Biochemist: A tryptophan on a strand of our target, an HNH endonuclease, stands out in this site. We begin with a 73-residue minibinder.

Target: MALTKKQRAILREKFGGKCAYCGCELPDRWHADHAAPVIRRYTTHIDPVTRILRWTPTGESHYPERDNDGNMFPACPQCNLYKSSADVEGFRTMIERDFAAQINRSQALRAAQRFGQLHVTPEPIVFWFEKFEQLAAPTAQEQK

Starting binder: MVEIIMPEEEESISLDELLRIKEEENVDLIKIKQIDSEGDLLYPVIIDLSGEKPTVYVAENPDSKSKPLGAVN

A model of the two together, with the target as the first chain:
Amino acid sequence: MALTKKQRAILREKFGGKCAYCGCELPDRWHADHAAPVIRRYTTHIDPVTRILRWTPTGESHYPERDNDGNMFPACPQCNLYKSSADVEGFRTMIERDFAAQINRSQALRAAQRFGQLHVTPEPIVFWFEKFEQLAAPTAQEQK
Amino acid sequence: MVEIIMPEEEESISLDELLRIKEEENVDLIKIKQIDSEGDLLYPVIIDLSGEKPTVYVAENPDSKSKPLGAVN
């Protein structure tokens, strides 16, 4: 179900007015994202003359329960496009894997690394919403 | 999986083009990111070419009002 104008205004501020993933200040053109995707299945038909593939919904929906406020994150256009149909852990894995692949395919990046102009840190990707939630959580050091 | 980007005004794709990509890239899954004129994501469409008949999955976009690429009523 599409978000109302009021719902979008609330969502924009969910993580301090910043993209849930990269933490940039949200531009005026930003997007609501299902952090974990809702997937619909379609059946296909092939036009016998043009060979154009068309598809129609089967009515089957995977994970319809994910269409709720808790699964809605504000995202900048770049993160929204890159993440696309991935869930959060899938997106984290994509970023890490794609970076490794680019290094392996680029003589220039490998040389930059060997000559000290590029430093790759071993730290895992941590999204802004994870940092934001940690700042809001009680220090439970509490817990030990 | 191979990802391709298709602008909103491209309303269809041929099976022959999908099969060409499958063979050239040696993949069974193709993700199409449908984008608007600003370059923003409208719908990610996943096409599974592993079976006899293609199967299509579409991730819902809470911001989009348009139909996914290739969909008919």
């Amino acid at each position: 179900m599409a978000l109302t104008k009021k719902q979008r205004a609330i969502l924009r501020e969910k993580f301090g007015g910043k993209c849930a993933y990269c933490g940039c200040e949200l531009p005026d053109r930003w997007h609501a994202d299902h952090a974990a995707p809702v997937i619909r299945r379609y059946t296909t038909h092939i036009d016998p003359v043009t060979r154009i593939l068309r598809w129609t919904p089967t009515g089957e929906s995977h994970y319809p329960e994910r269409d709720n406020d808790g699964n809605m994150f504000p995202a900048c256009p770049q993160c929204n496009l890159y993440k696309s149909s991935a869930d959060v852990e899938g997106f984290r894995t994509m970023i890490e894997r794609d970076f490794a692949a680019q290094i392996n395919r680029s003589q220039a990046l490998r040389a930059a690394q060997r000559f000290g102009q590029l430093h790759v840190t071993p730290e895992p990707i941590v999204f802004w919403f994870e940092k934001f939630e940690q700042l809001a959580a009680p220090t439970a050091q509490e817990q030990k | 999986m191979v990802e391709i980007i298709m602008p909103e005004e491209e309303e269809s794709i041929s099976l022959d083009e999908l099969l060409r990509i499958k063979e050239e890239e040696n993949v069974d899954l193709i993700k199409i990111k449908q984008i608007d004129s600003e370059g923003d994501l409208l719908y990610p469409v996943i096409i599974d070419l592993s079976g006899e008949k293609p199967t299509v999955y579409v991730a819902e976009n809470p911001d989009s009002k348009s139909k996914p690429l290739g969909a008919v009523n």

How do they meet?

Structural biologist: The binder's tail runs along that tryptophan, Trp55, while its fourth strand pairs with target Arg40 and Tyr42. All structures and outcomes here are computed, not measured, with each effect judged by comparing predicted interfaces. Every step makes substitutions in the parent, the best binder so far.

Biochemist: What happens with Ser12Val + Leu69Ile + Gly70Ile?

Structural biologist: The design ranks far worse. In the parent's tail, Leu69 packs against target Trp55, and both it and Gly70 hydrogen-bond to that residue through their backbones. Ile70 now touches the tryptophan, but those bonds vanish, as do backbone bonds to target Arg51 and Leu53. Loop residue Val12 finds no steady partner.

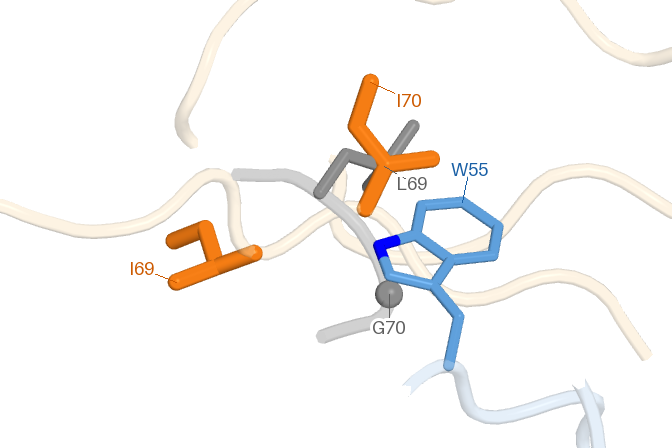
Gly70Ile and Leu69Ile beside target Trp55, with old side chains gray, new ones orange and the target blue. Each close-up shows one of several predicted models, with close polar atoms joined by dashes; some don't hold up in repeat predictions, and the text doesn't count them.

Biochemist: And Ser14Val + Lys33Asp + Lys53Arg?

Structural biologist: The modelled interface deteriorates sharply, and the binder cannot be placed reliably. Lys33, on its second strand, had hydrogen-bonded to the backbone of target Leu81, a donor role aspartate cannot fill. That may matter, but the step also alters Lys53, which bonded to target Thr44, and the peripheral Ser14.

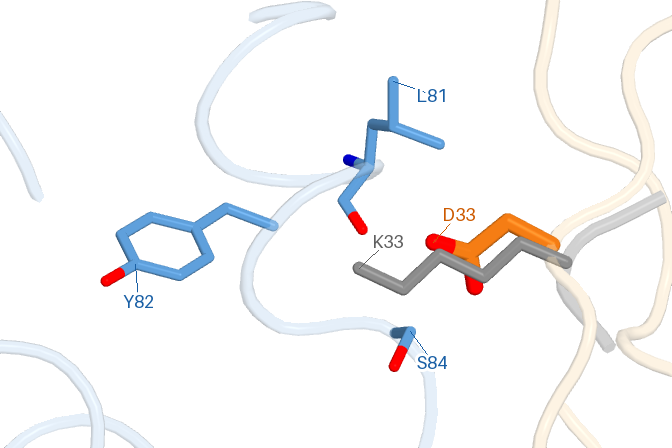
Lys33Asp with target Leu81, Tyr82 and Ser84.

Biochemist: What about Asp40Asn + Asp63Ser + Lys65Ala + Ala71Glu?

Structural biologist: It ranks far worse, with no trustworthy pose. The parent's loop residues Asp40 and Asp63 form salt bridges with target Arg29 and Arg8, respectively, whereas Lys65 and Ala71 only graze the target. Removing the acids opposite those arginines is the likeliest cause, though neither is tested alone.

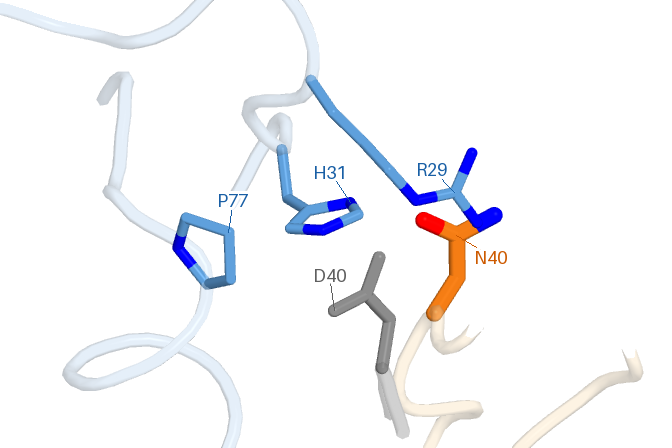
Asp40Asn with target Arg29, His31 and Pro77.

Biochemist: How does Leu15Val fare by itself?

Structural biologist: The modelled interaction gets much weaker. This first-helix position still packs against target Ile46 and keeps its backbone bond to Arg51, but the pose shifts, and binder Lys31 and Lys33 lose hydrogen bonds to target Ser85 and Leu81. Valine is shorter and less suited to helices, although the local contacts do not explain so large a drop.

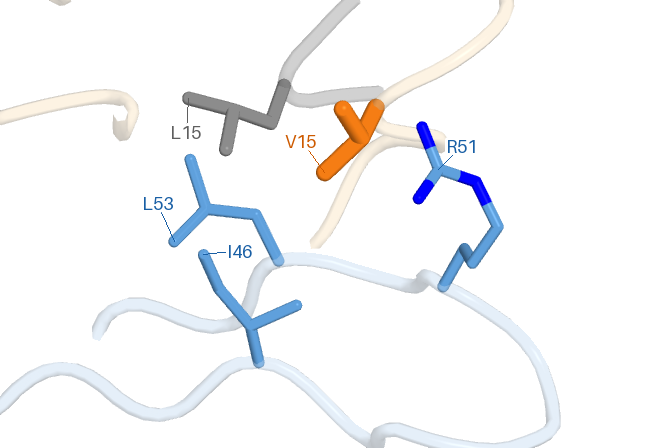
Leu15Val with target Ile46, Arg51 and Leu53.

Biochemist: What comes of Met6Leu + Leu41Val + Pro54Phe + Gly70Ile?

Structural biologist: This ranks far below the parent, and its placement is uncertain. Met6 had no steady contact, but in the binder's loops Leu41 rested on target Leu81 and Ser84, Pro54 on target Leu53, and Gly70 bonded to target Trp55. A branched residue may deny the tail a shape glycine allows, though any of these substitutions could contribute.

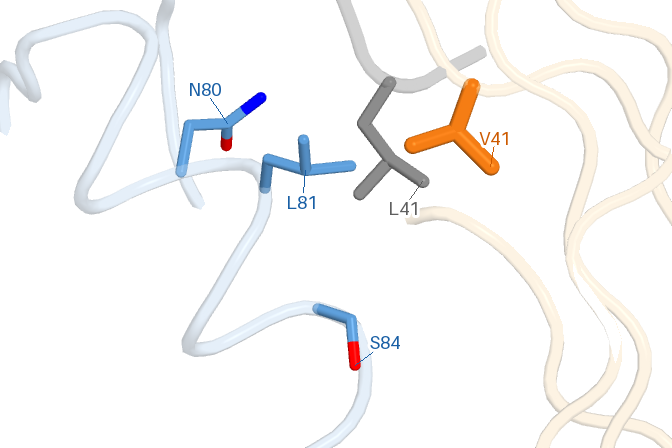
Leu41Val with target Asn80, Leu81 and Ser84.

Biochemist: And Ile35Ser + Pro54Gln + Leu69Met?

Structural biologist: Again the design ranks far worse, without a dependable pose. On the second strand, Ile35 only brushed target Leu81, while Pro54 and Leu69 lay against target Leu53 and Trp55. More flexible replacements might loosen those loops, but there are no reliable new contacts to confirm it.

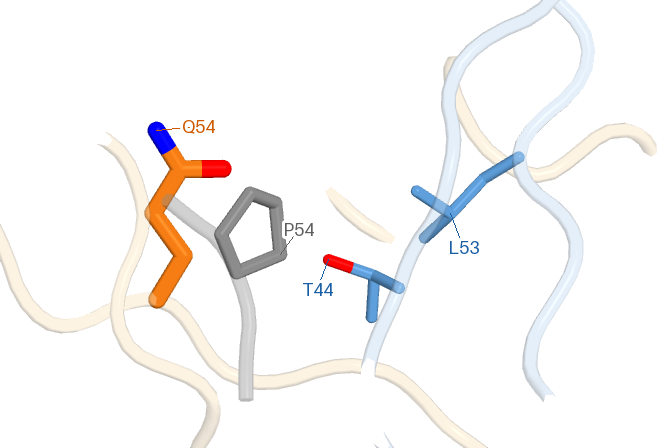
Pro54Gln with target Thr44 and Leu53.

Biochemist: What does Pro44Thr + Glu60Ile + Pro62Leu + Lys67Glu do?

Structural biologist: The modelled interface improves, and this becomes the parent. In the loop after the fourth strand, Glu60 had a salt bridge with target Arg40 but sat near the like charge of target Asp67. Ile60 gives up both and adds packing against target His34. Leu62 trades target Ala32 and Asp33 for Met1 and Leu3, keeping His34 and Met72. Binder Thr44 packs as the proline did, and Glu67 has no steady contact, so I suspect the nonpolar loop pair.

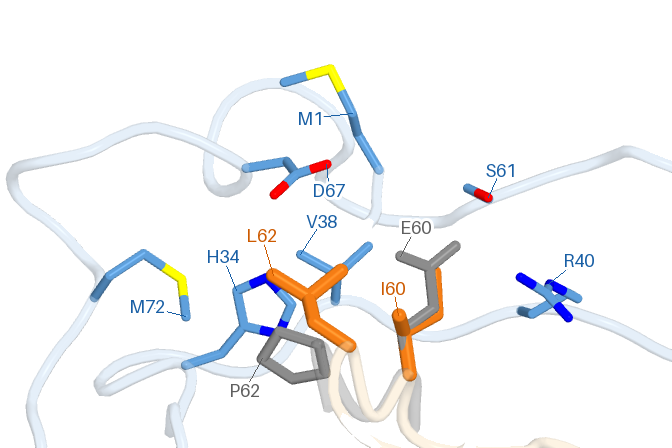
Pro62Leu and Glu60Ile with target Met1, His34, Val38, Arg40, Asp67 and Met72.

Biochemist: On that parent, what about Asn61Ser + Lys65Asp + Ala71Val?

Structural biologist: The modelled interaction gets stronger, so all three carry forward. Loop positions 61 and 65 had no steady partners; now Ser61 bonds backbone to backbone with target Met1, and Asp65 bonds to the backbone of target Ala2. Leu62 gains a backbone bond to target Leu3, and Val71 reaches target Pro57. Engaging the target's amino terminus plausibly helps, but the credit cannot be divided.

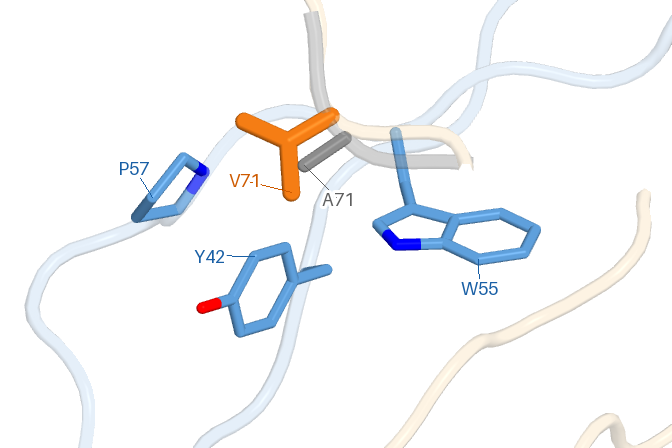
Ala71Val with target Tyr42, Trp55 and Pro57.

Biochemist: And Leu69Phe alone?

Structural biologist: It ranks better and is the new parent. Phe69 keeps leucine's backbone bond and packing with target Trp55, while binder Asp65 gains packing on target Ala2. The partner at position 69 is unchanged, so my inference is that a broad, nonpolar ring fits the indole better.

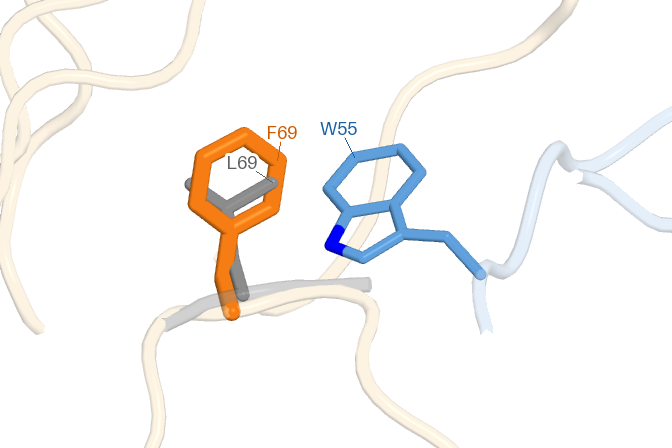
Leu69Phe with target Trp55.

Biochemist: How does Asp40Glu + Ile47Tyr + Val58Gln + Val72Ala compare?

Structural biologist: The modelled interface deteriorates greatly, and the pose moves. Glu40 keeps the charge but loses aspartate's links to target Arg29 and His31. On the strands, Tyr47 retains isoleucine's partners, while Gln58 loses the backbone bond to target Arg40 and only skims Tyr42. In the tail, Ala72 still bonds to target Trp55 but lets go of Arg54 and Thr56. The losses are too widespread to assign.

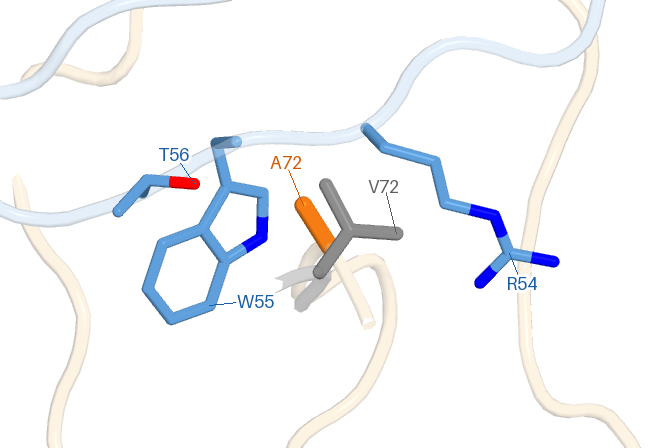
Val72Ala with target Arg54, Trp55 and Thr56.

Biochemist: What follows from Ile35Glu + Ile60Ser + Gly70Ile + Val72Glu?

Structural biologist: It ranks far worse, and no convincing pose emerges. Ile60 had packed against target His34, Val38 and Arg40, and Val72 against target Arg54; polar replacements probably suit that packing poorly. Position 35 also gains a charge. Gly70Ile again accompanies a large drop, though always with other substitutions.

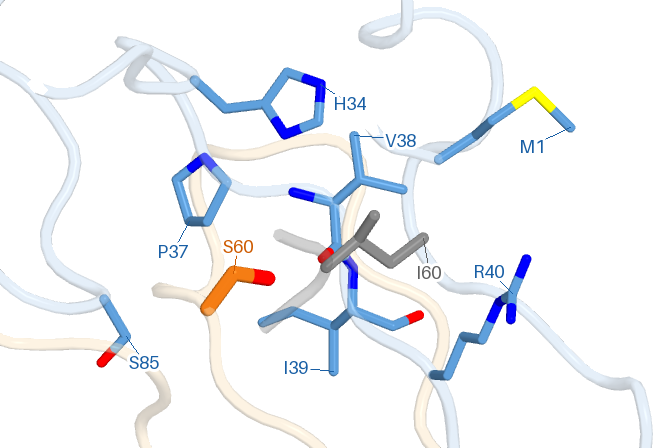
Ile60Ser with target His34, Val38 and Arg40.

Biochemist: What about Ser14Arg?

Structural biologist: The ranking is essentially unchanged, and the parent stays. Serine in this loop only grazes target Arg51, Ile52 and Leu53, whereas arginine reaches the backbone of target Thr50. A hydrogen bond from a flexible side chain at the rim may scarcely repay the cost of holding it still.

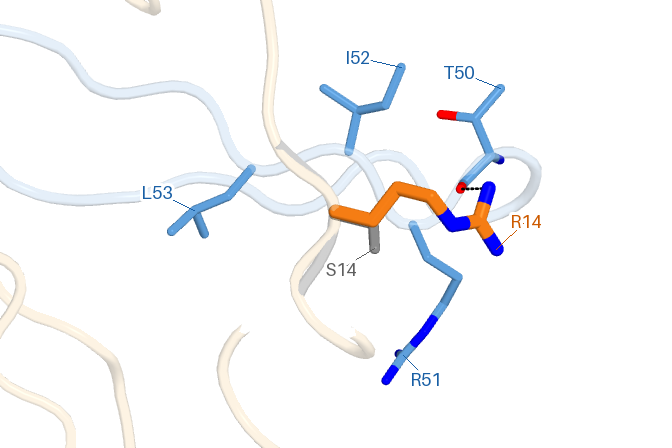
Ser14Arg with target Thr50, Arg51, Ile52 and Leu53.

Biochemist: And Leu62Ala?

Structural biologist: The modelled interaction gets weaker. In the parent, Leu62 nestles among target Leu3, Ala32, Asp33, His34 and Met72. Alanine keeps the backbone bond to Leu3 but packs only against Ala32 and Met72. Since this substitution stands alone, it suggests that leucine's bulk is useful for filling that patch.

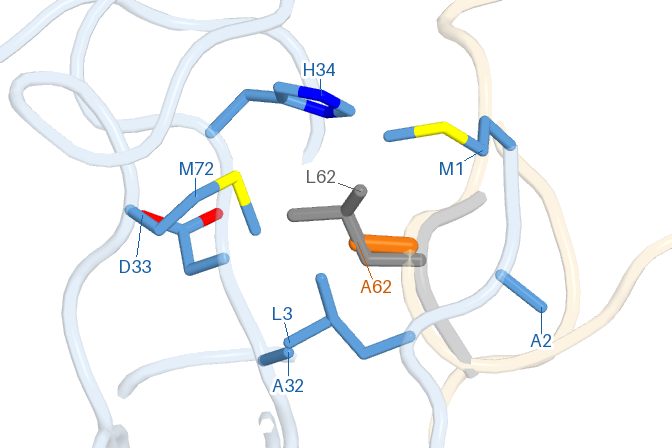
Leu62Ala with target Leu3, Ala32, Asp33, His34 and Met72.

Biochemist: Where does Ser14Leu + Val45Ala + Asp65Arg land?

Structural biologist: It ranks far worse. Leu14 gains packing on target Ile52, and third-strand position 45 still just brushes target Trp55, but Arg65 loses aspartate's hold on target Ala2. Elsewhere, binder Val56 stops packing against target Tyr42, and Lys31 loses its bond to target Ser85. Either the charge reversal or a less well supported fold could be responsible.

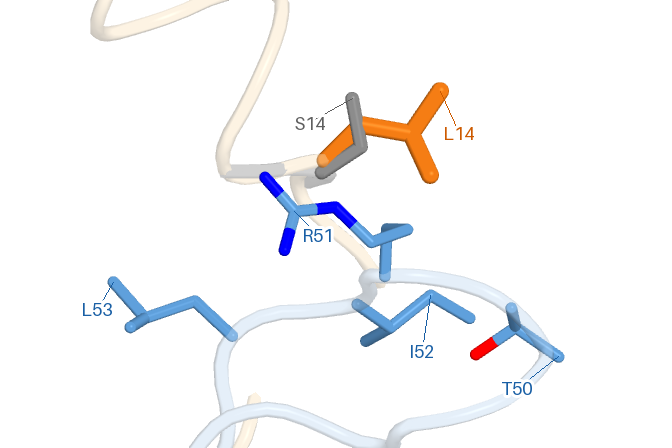
Ser14Leu with target Thr50, Arg51, Ile52 and Leu53.

Biochemist: What does Phe69His do?

Structural biologist: The modelled interface deteriorates severely. Histidine loses both the packing and the backbone bond with target Trp55, making only glancing contact with Pro57. Binder Ile47 leaves the tryptophan too. Apparently a ring alone is insufficient, and histidine may be too polar for this surface.

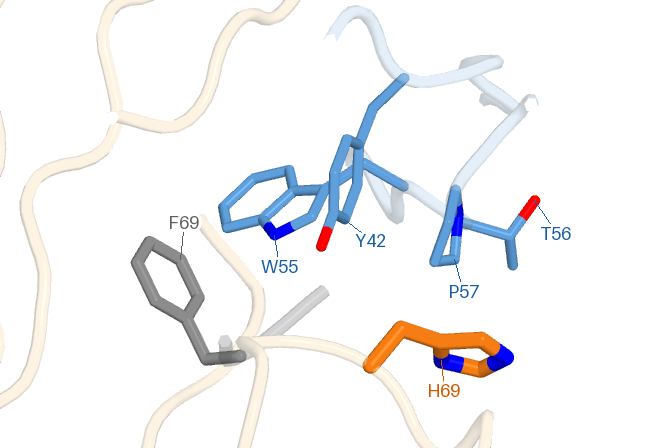
Phe69His with target Tyr42, Trp55, Thr56 and Pro57.

Biochemist: And Asp16Thr + Leu41Phe + Phe69Asn?

Structural biologist: The design ranks far worse and has no reliable placement. Threonine cannot reproduce the salt bridge from helix residue Asp16 to target Arg51, and phenylalanine may crowd target Leu81 and Ser84. Asn69 puts a polar group where a nonpolar ring met target Trp55, echoing the histidine step without isolating the cause.

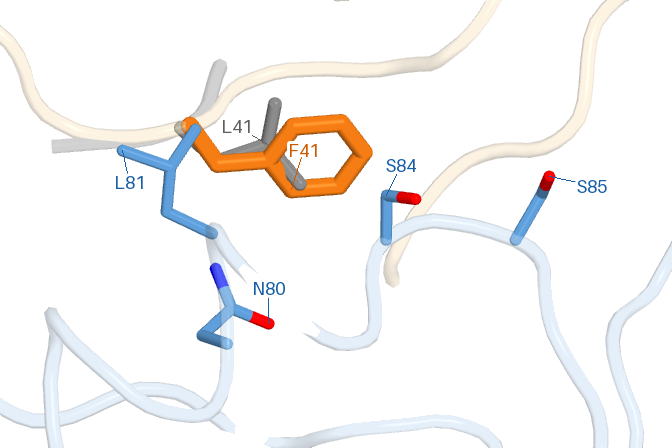
Leu41Phe with target Asn80, Leu81, Ser84 and Ser85.

Biochemist: How about Leu15Val + Glu38Asp + Ile60Leu + Leu62Gly?

Structural biologist: The modelled interaction is weaker. Loop residue Asp38 gains a salt bridge with target Arg29, Val15 keeps its partners, and Leu60 exchanges packing on target His34 for a backbone hydrogen bond. Gly62 retains its bond to target Leu3 but loses all packing, consistent with the alanine result. The contacts do not explain why this combination costs less than Leu15Val alone does in the starting binder.

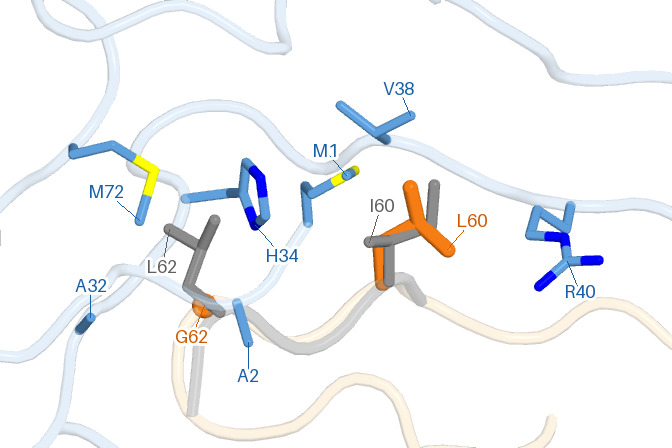
Leu62Gly and Ile60Leu with target Ala32, His34, Val38, Arg40 and Met72.

Biochemist: Which design is best overall?

Structural biologist: The one carrying Pro44Thr + Glu60Ile + Asn61Ser + Pro62Leu + Lys65Asp + Lys67Glu + Leu69Phe + Ala71Val. It ranks far better than the start, and its interface is predicted with confidence.

Its sequence is: MVEIIMPEEEESISLDELLRIKEEENVDLIKIKQIDSEGDLLYTVIIDLSGEKPTVYVAISLDSDSEPFGVVN

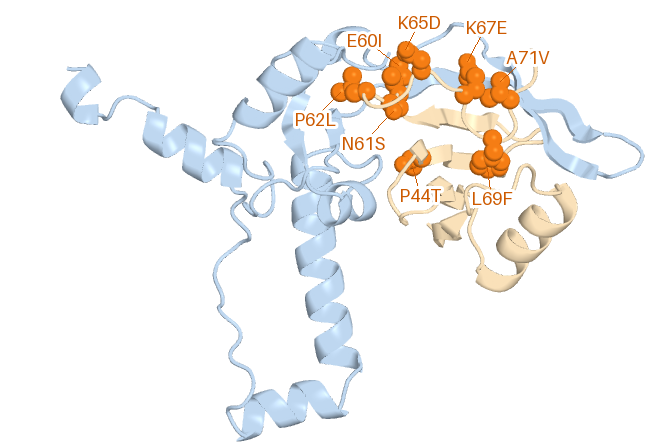
The whole final complex, with the target pale blue, the binder pale orange and side chains that differ from the start as orange spheres.

Biochemist: So what does this target want from a binder?

Structural biologist: The predictions favor backbone pairing supported by nonpolar packing. Binder Val56, Val58 and Ile60 pair with target Tyr42, Arg40 and Val38, while Gly70 and Val72 pair with target Trp55. Single substitutions give the clearest side-chain preferences: phenylalanine at binder position 69 against that tryptophan, leucine at 62 beside target His34 and Met72, and leucine at 15 against target Ile46.

With less certainty, the combined steps favor a nonpolar residue at binder position 60, Ser61 and Asp65 along the target's amino terminus, and aspartates at 16, 40 and 63 facing target arginines. They also favor keeping binder Lys33 and Leu41 near target Leu81. The predictions argue against a polar residue at 69, shortening 15 or 62 and, more tentatively, replacing Gly70 with isoleucine or removing those salt bridges.